The target was a bacterial MOSC domain containing protein.

Target sequence: MAGTVEQIWIKRMKQGPMDEAAHVTAYANSGLKGNADQRGKRQVTILEKENWVAAMAELNGDLDPSRRRANLLVSGISLKDSRLKTLEIGNTRIQIYGETKPCEQMDAALPGLKDTLNKEWRGGVYGVILNDGEIHLGDPVTFIESQSD

Starting binder: QSEEELLRMAQDLYDAGEMELVRYAAKEIFYNRLYERGLVEYDDDDEYPPLTPEQEREFEEFFRELRRRLEEERRRR

Computed backbone of the complex, before any changes:
């Protein structure tokens, strides 16, 4: 069963607001068009919607998932333990390098959020874009065989 | 994002009256300059390292000068 892209956000500035988008251009080994430079392997970040919902339920919170500041919100696919696996989102492939660890800003947004997101990869994942492509709302999300051995 | 692109963004934000966003753009320019000079280090995380008190004063001077230049450019148009 394929997952689905639910929302797309771009941050023009590393600490600035998250801008919603219906689609975004991805550049191999670089990042998303218009997104602030992340300097390395954090070229795109992806949050699993079900994990955010679970975190809000545990804390009786109602924060919008944009507060996580990820580029992509996906549903219907588990990102847990996906280090070095390759996602295909539409026609764009992303190799996951690790989980996105929550920082102190999460507790400022909602007490307990940092610890809650630090469980079971709930904080999301980050990775490297492997090919030029475009990502749209509603695109399928699947794991595929890695091509970078 | 080159410094040139960030400066253009700052001008657009300034002209629109979005002063908080101008400050975000200014801070990114400032950190990029410090990073290029080896005066700060940070990983891929979104969170910037804290500035020293001296660097905070330098940022406020930089931000004041940036706003002055943005206003001069706005008045030219």
């Amino acid at each position: 069963m394929a997952g689905t892209v639910e929302q797309i956000w771009i941050k023009r500035m590393k600490q600035g607001p998250m801008d919603e988008a219906a689609h975004v251009t991805a550049y191999a080994n670089s990042g998303l068009k218009g997104n602030a430079d992340q300097r390395g392997k954090r070229q795109v970040t992806i949050l699993e919607k079900e994990n955010w919902v679970a975190a809000m339920a545990e804390l009786n919170g109602d924060l919008d998932p944009s507060r996580r500041r990820a580029n992509l919100l996906v549903s219907g696919i588990s990102l847990k333990d996906s280090r070095l696996k390759t996602l295909e989102i539409g026609n764009t492939r992303i190799q996951i390098y690790g989980e996105t660890k929550p920082c102190e800003q999460m507790d400022a947004a909602l007490p307990g959020l940092k610890d809650t997101l630090n469980k079971e990869w709930r904080g999301g994942v980050y990775g490297v874009i492997l090919n030029d492509g475009e990502i749209h709302l509603g695109d399928p999300v699947t794991f595929i065989e890695s091509q970078s051995d | 994002q080159s410094e040139e692109e960030l400066l253009r963004m700052a001008q657009d934000l300034y002209d629109a009256g979005e002063m908080e966003l101008v400050r975000y753009a200014a801070k990114e320019i400032f950190y990029n300059r410090l990073y290029e000079r080896g005066l700060v280090e940070y990983d891929d995380d979104d969170e910037y390292p804290p500035l020293t008190p001296e660097q905070e004063r330098e940022f406020e001077e930089f931000f004041r000068e940036l706003r002055r230049r943005l206003e001069e450019e706005r008045r030219r148009r």

All structures and binding effects described here were predicted by computation, and none was measured in a laboratory.

The first variant made the change E28N in helix 2 of the starting binder, which had no reliable pose from which to read contacts. Predicted affinity rose, and this variant became the parent. N28 rested against target M13 and hydrogen bonded to the backbone of target K14. A neutral amide probably cost less to bury beside methionine than a carboxylate did.

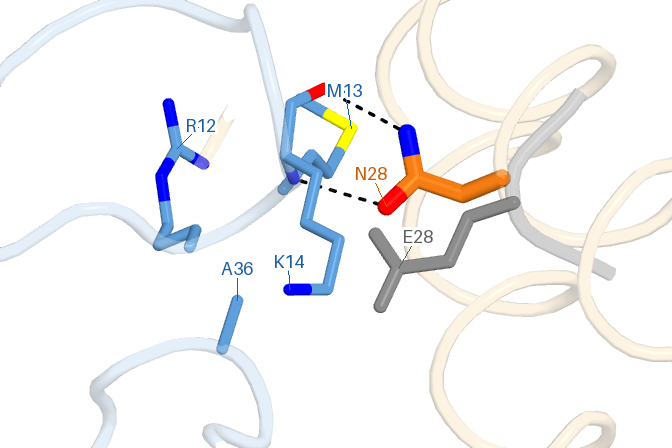
E28N is shown with the old side chain in gray, the new in orange, and target R12, M13, K14 and A36 in blue. Only one of the repeated predictions is pictured each time, with dashes for its possible hydrogen bonds; the discussion ignores those that don't recur across predictions.

Q1A, D46Q and Y48Q altered three loop residues. Q1 had touched target R12, A36 and D37, D46 had bonded to the target Q15 backbone and paired with target R69, and Y48 had lain against target K14 and Q15. Computed binding went down sharply. No dependable pose remained, and the loss could not be assigned to one change.

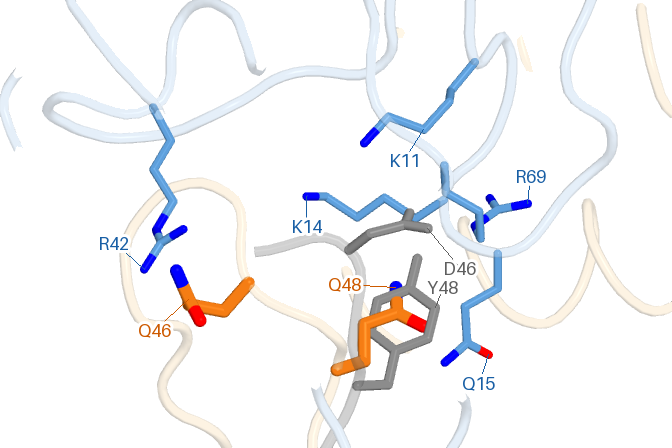
D46Q and Y48Q are overlaid on the parent's pose near target K14, Q15 and R69.

The next variant combined M9S, A25L and Y48D. M9 in helix 1 had packed against target R12 and M13, A25 in helix 2 had grazed M13, and Y48 had covered target K14 and Q15. Predicted affinity fell steeply. The binder could not be placed reliably, perhaps because small polar residues had replaced two large packing groups.

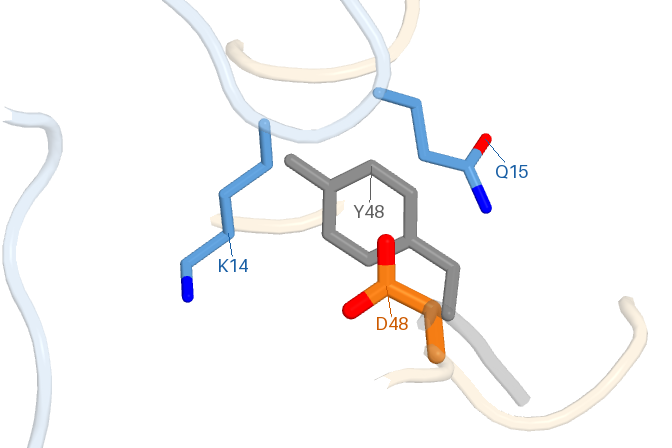
Y48D is overlaid on the parent's pose beside target K14 and Q15.

E47R reversed the charge of a loop residue touching target C103. Computed binding held about level, and the parent was kept. R47 retained that contact, reached target Q105 and formed a salt bridge with target E104, while binder Y42 met target R39. The added contacts brought no evident benefit.

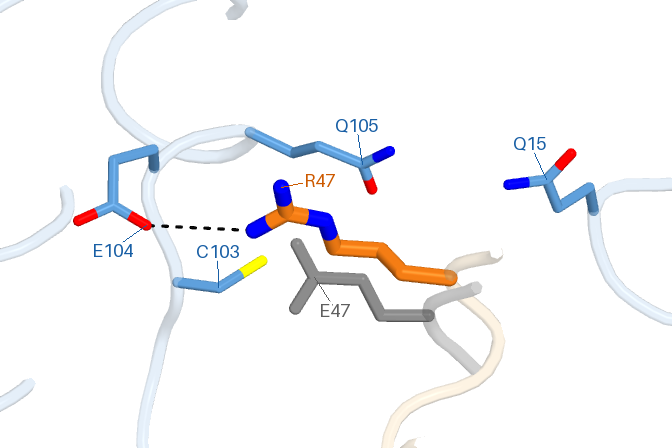
E47R is shown with target Q15, C103, E104 and Q105.

Q1W replaced the terminal glutamine, which had hydrogen bonded to target R12 and D37 and leaned on target A36. The change was computed to be strongly unfavorable. The pose became uncertain, suggesting that a bulky indole could not stand in for the slender amide.

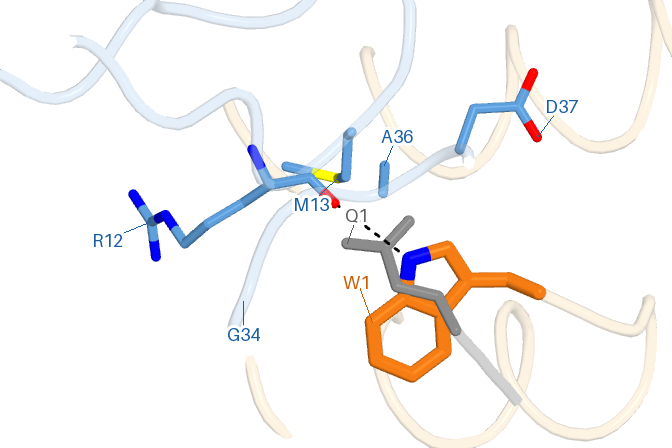
Q1W is shown with target R12, G34, A36 and D37.

A25I and L70F enlarged an alanine at the edge of target M13 and a helix 3 leucine with no stable target contact. Predicted affinity fell a long way, and no trustworthy pose emerged. Crowding near M13 or disturbed packing within the binder could have been responsible.

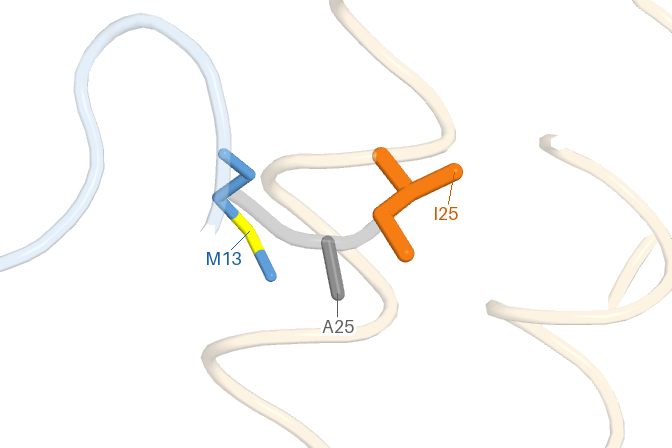
A25I is shown beside target M13.

L6S and D46L came next. L6 in helix 1 had no regular target partner, whereas D46 held target R69 and the target Q15 backbone. Computed binding went down. The complex was poorly defined, plausibly because leucine could make neither polar interaction, though L6S may have contributed.

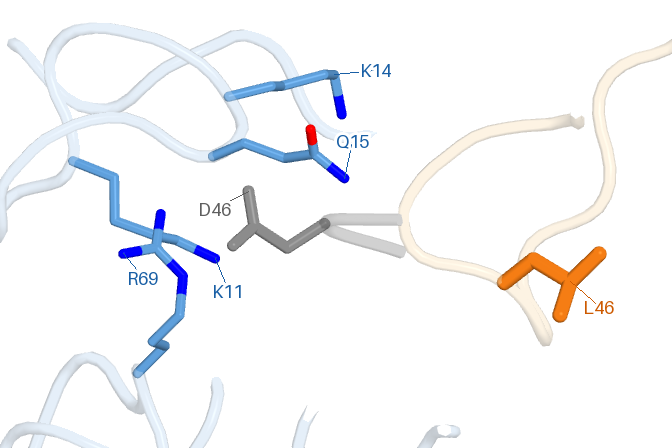
D46L is overlaid on the parent's pose near target K11, Q15 and R69.

L13I, L21M and N28E changed helical residues that had contacted, respectively, target M13, target P17, and target M13 and K14. The set was computed to be highly unfavorable. Like the starting binder, it had glutamate at position 28 and lacked a reliable pose, which made that reversion a suspect.

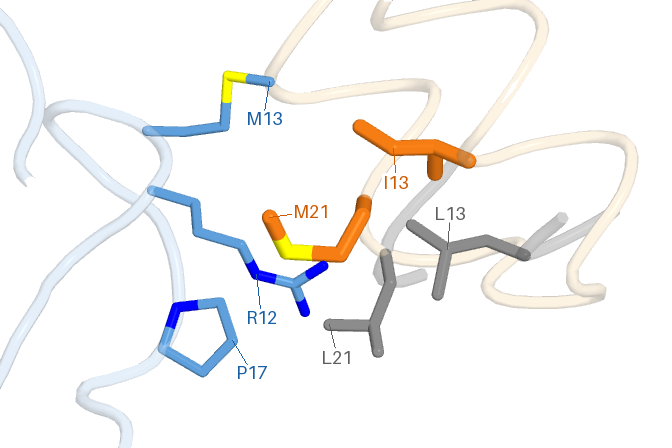
L21M and L13I are shown with target R12, M13 and P17.

Y24I and N28Q both lay in helix 2, where Y24 had spanned target M13, Q15 and G16, and N28 had engaged target M13 and K14. Predicted affinity hardly moved, so the parent stayed. I24 still reached M13 and G16, and Q28 kept the bond to the K14 backbone but lost the M13 packing. Either both changes were tolerated or their effects cancelled.

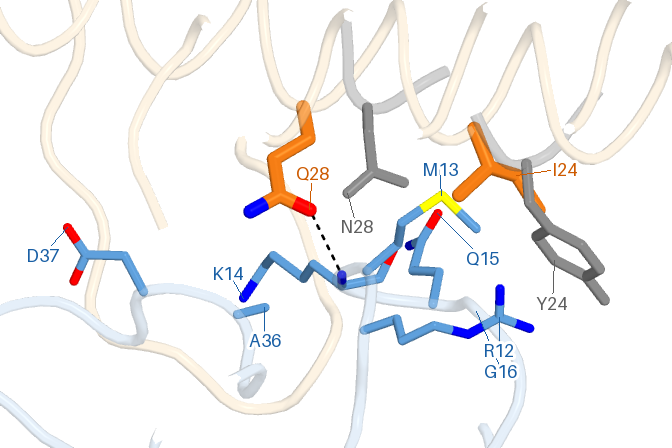
Y24I and N28Q are shown with target M13, K14, Q15 and G16.

N28Q was then combined with D45G and E47N. N28 had contacted target M13 and K14, the D45 backbone had bonded to K14, and E47 had touched target C103. Computed binding went down. Without a credible pose, contacts could not explain why.

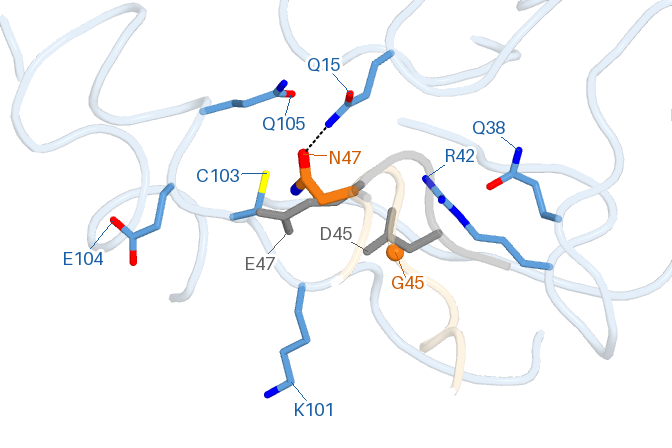
D45G and E47N are shown with target Q15, Q38, R42 and C103.

M9L and Y24I put branched aliphatic side chains where M9 had met target R12 and M13, and Y24 had met target M13, Q15 and G16. Predicted affinity rose greatly, and both changes were carried forward. L9 kept its partners, while I24 packed only against M13. In the binder loop, Y42 gained target R39, and the D43 and D44 backbones bonded to target R42 and K14, respectively. A better fit around M13 may have helped seat the loop, although neither change was tested alone.

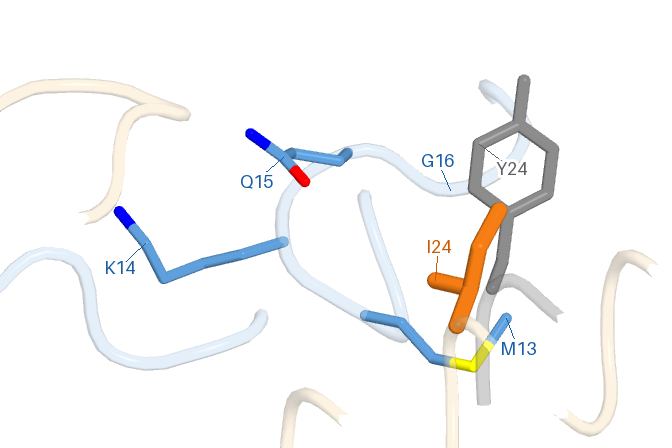
Y24I is shown with target M13, K14, Q15 and G16.

D12E, D43E and D45G followed. Binder D12 in helix 1 had no lasting target contact, D43 held target R42 by a salt bridge and a backbone hydrogen bond, and D45 now paired with target K11. The combination was computed to be favorable and became the parent. E12 brushed target R12, the E43 backbone bonded to target K14, and the G45 backbone bonded to target K14 and D37. Binder L21 took over from L13 against target M13, while binder D44 and D46 lost backbone bonds to target K14 and Q38. Glycine may have let the loop settle differently, even though D44 ended up near the like charge of target D37.

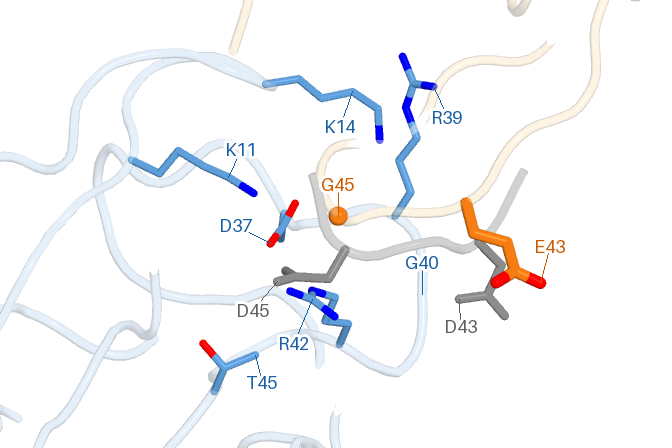
D45G and D43E are shown with target K11, K14, D37 and R42.

E43D shortened the residue whose backbone bonded to target K14. Computed binding went down markedly. D43 only skimmed target K14 and Q38, binder Y42 lost its K14 packing and its hydrogen bond to target R39, and binder L13 replaced L21 against target M13. This isolated reversion showed that glutamate mattered in this parent, probably by supporting the loop's shape, since the charge was unchanged.

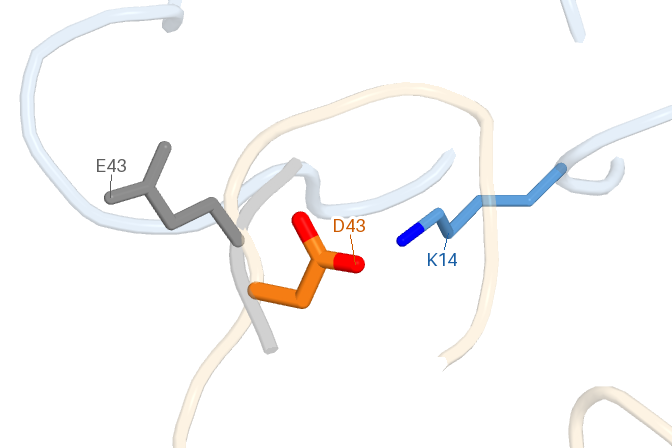
E43D is shown beside target K14.

The next variant carried Q1E, A16N and L21A. Q1 had bonded to the backbones of target R12 and G34 and touched target A36, A16 in helix 1 had no consistent partner, and L21 had covered target M13 and P17. Predicted affinity fell. E1 made only glancing contact with target A36 and R39, as did A21 with M13, while N16 stayed unengaged and binder I24 gained target G16. Losing the amide's hydrogen bond donor, the leucine's bulk or both was the likely cause.

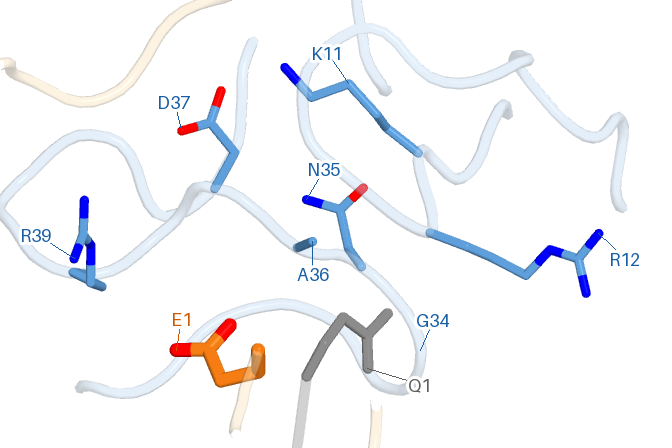
Q1E is shown with target R12, G34, A36 and R39.

L13D, N28D and D44K each altered charge. Binder L13 had lightly touched target M13, and N28 had held target M13 and K14. D44 had nestled among target D37, R39 and R42, bonding to the target R39 and G40 backbones. The variant was computed to be very unfavorable, with no well-defined pose. Acids beside methionine and a lysine among arginines were both plausible liabilities.

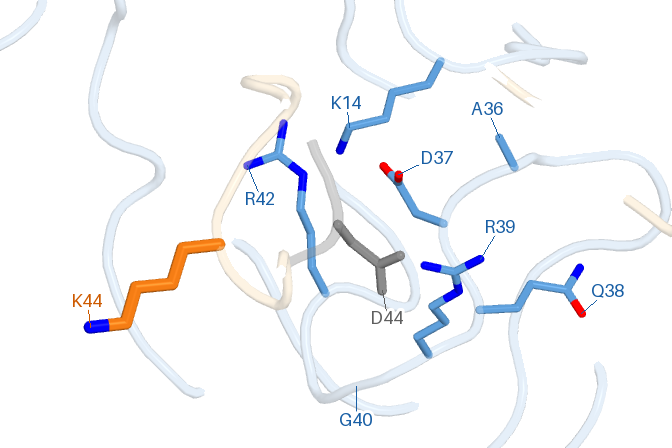
D44K is overlaid on the parent's pose near target D37, R39, G40 and R42.

L21I moved the branch point of the leucine lying against target M13 and P17. Predicted affinity was essentially unchanged, and L21 was retained. I21 kept only P17. Binder L6 gained M13 as L9 and I24 lost it, and I24 reached target G16, so the repacking may have been an even trade.

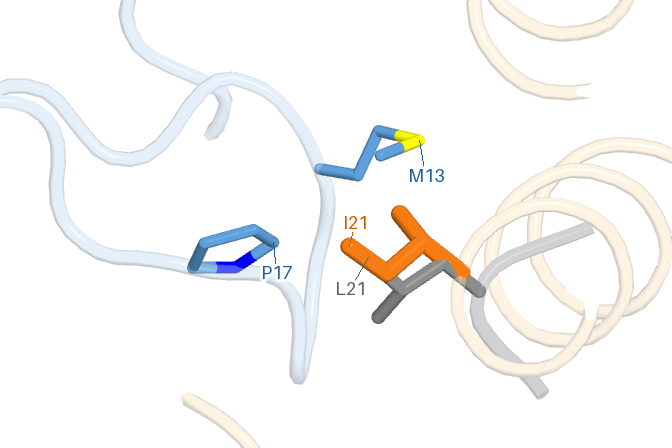
L21I is shown with target M13 and P17.

A25I, G45D and P49S were made together. A25 had just reached target M13, the G45 backbone had bonded to target K14 and D37, and P49 in the loop had no persistent contact. Computed binding went down heavily. I25 packed against M13, and D45 turned to target R68 and C103. Binder D44 gained a salt bridge with target R42, but L9, I24 and E43 lost contacts with target M13, Q15 and K14, respectively. The new interactions apparently came with a poorer overall seating.

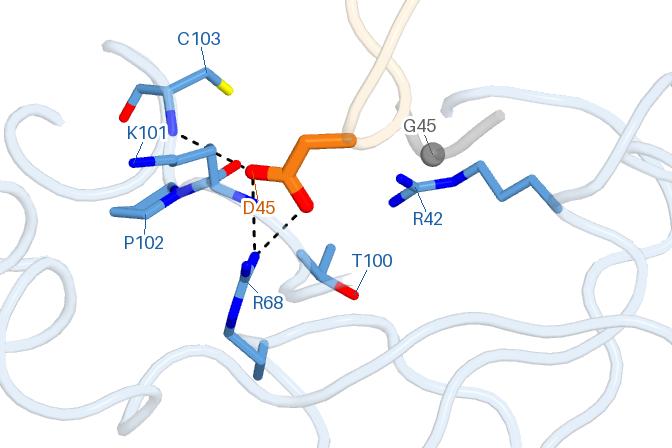
G45D is shown near target R42, R68 and C103, with the parent overlaid on the variant's pose.

N28E, G45E and E47G changed three residues that hydrogen bonded to target K14, with N28 also touching target M13 and G45 bonding to target D37. Predicted affinity fell sharply. E28 preserved the asparagine's contacts, E45 paired with target K11 and touched target Q38, and G47 scarcely reached target K14 and Q105. Binder E43 also lost its K14 bond. Unravelling the backbone bonds around that lysine probably outweighed the new salt bridge.

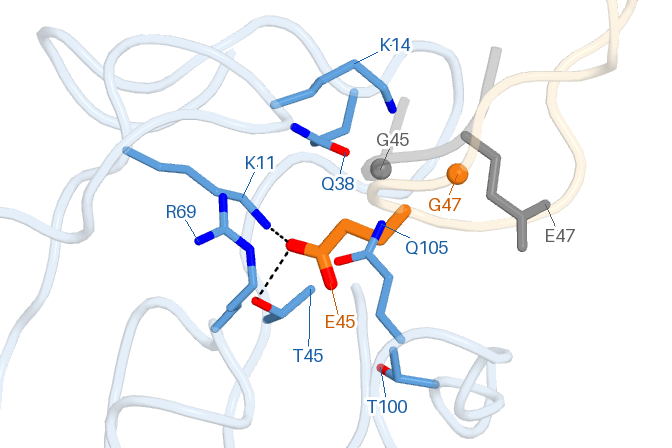
G45E and E47G are shown with target K11, K14, Q38 and Q105.

E47A trimmed a loop residue that met target K14 through its backbone. Computed binding stayed about the same, and the parent stood. A47 kept the bond, suggesting that the glutamate side chain was dispensable. Binder Y42 traded its contacts with target K14 and R39 for a hydrogen bond to target D37, and binder N32 lost its bond to R39.

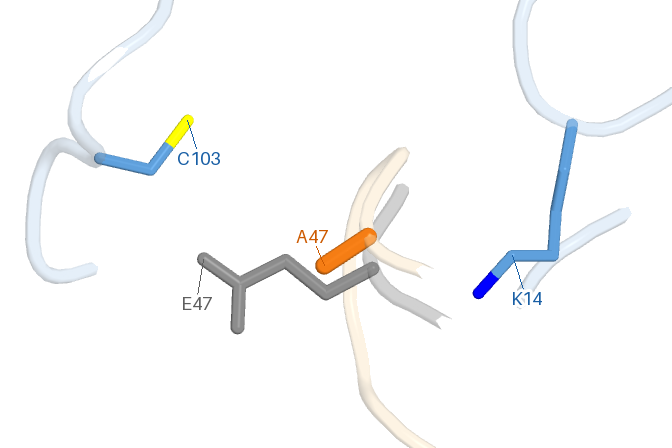
E47A is shown with target K14 and C103.

The best design carried M9L, D12E, Y24I, E28N, D43E and D45G. Its predicted affinity was far above that of the starting binder, and its interface was modelled with confidence.

Final binder: QSEEELLRLAQELYDAGEMELVRIAAKNIFYNRLYERGLVEYEDGDEYPPLTPEQEREFEEFFRELRRRLEEERRRR

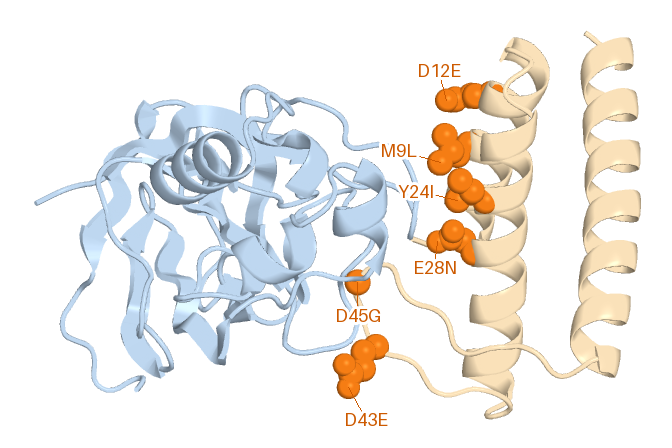
The final complex is shown with the target in pale blue, the binder in pale orange and the side chains that differ from the start as orange spheres.

The predictions favored a binder that surrounded target M13 with aliphatic side chains, here L9, L21 and I24. They also favored neutral amides facing the target backbone, with binder Q1 at target R12 and G34, and binder N28 at target K14. In the preferred binder loop, the backbones of E43, G45 and residue 47 bonded to K14 while aromatic Y42 and Y48 packed against it. Acidic D44 sat by target R39 and R42, D46 paired with target K11 and R69, and binder N32 and Y35 helped hold R39.

Isoleucine at binder position 21 and alanine at 47 were tolerated. The clearest things to avoid were tryptophan at 1 and, in the final loop, aspartate at 43. Combined changes argued less directly against acids at 28, bulk at 25, replacing G45, and giving up D44, D46 or Y48. Added salt bridges did not reliably raise predicted affinity, and the fit around target M13 and K14 appeared to matter more.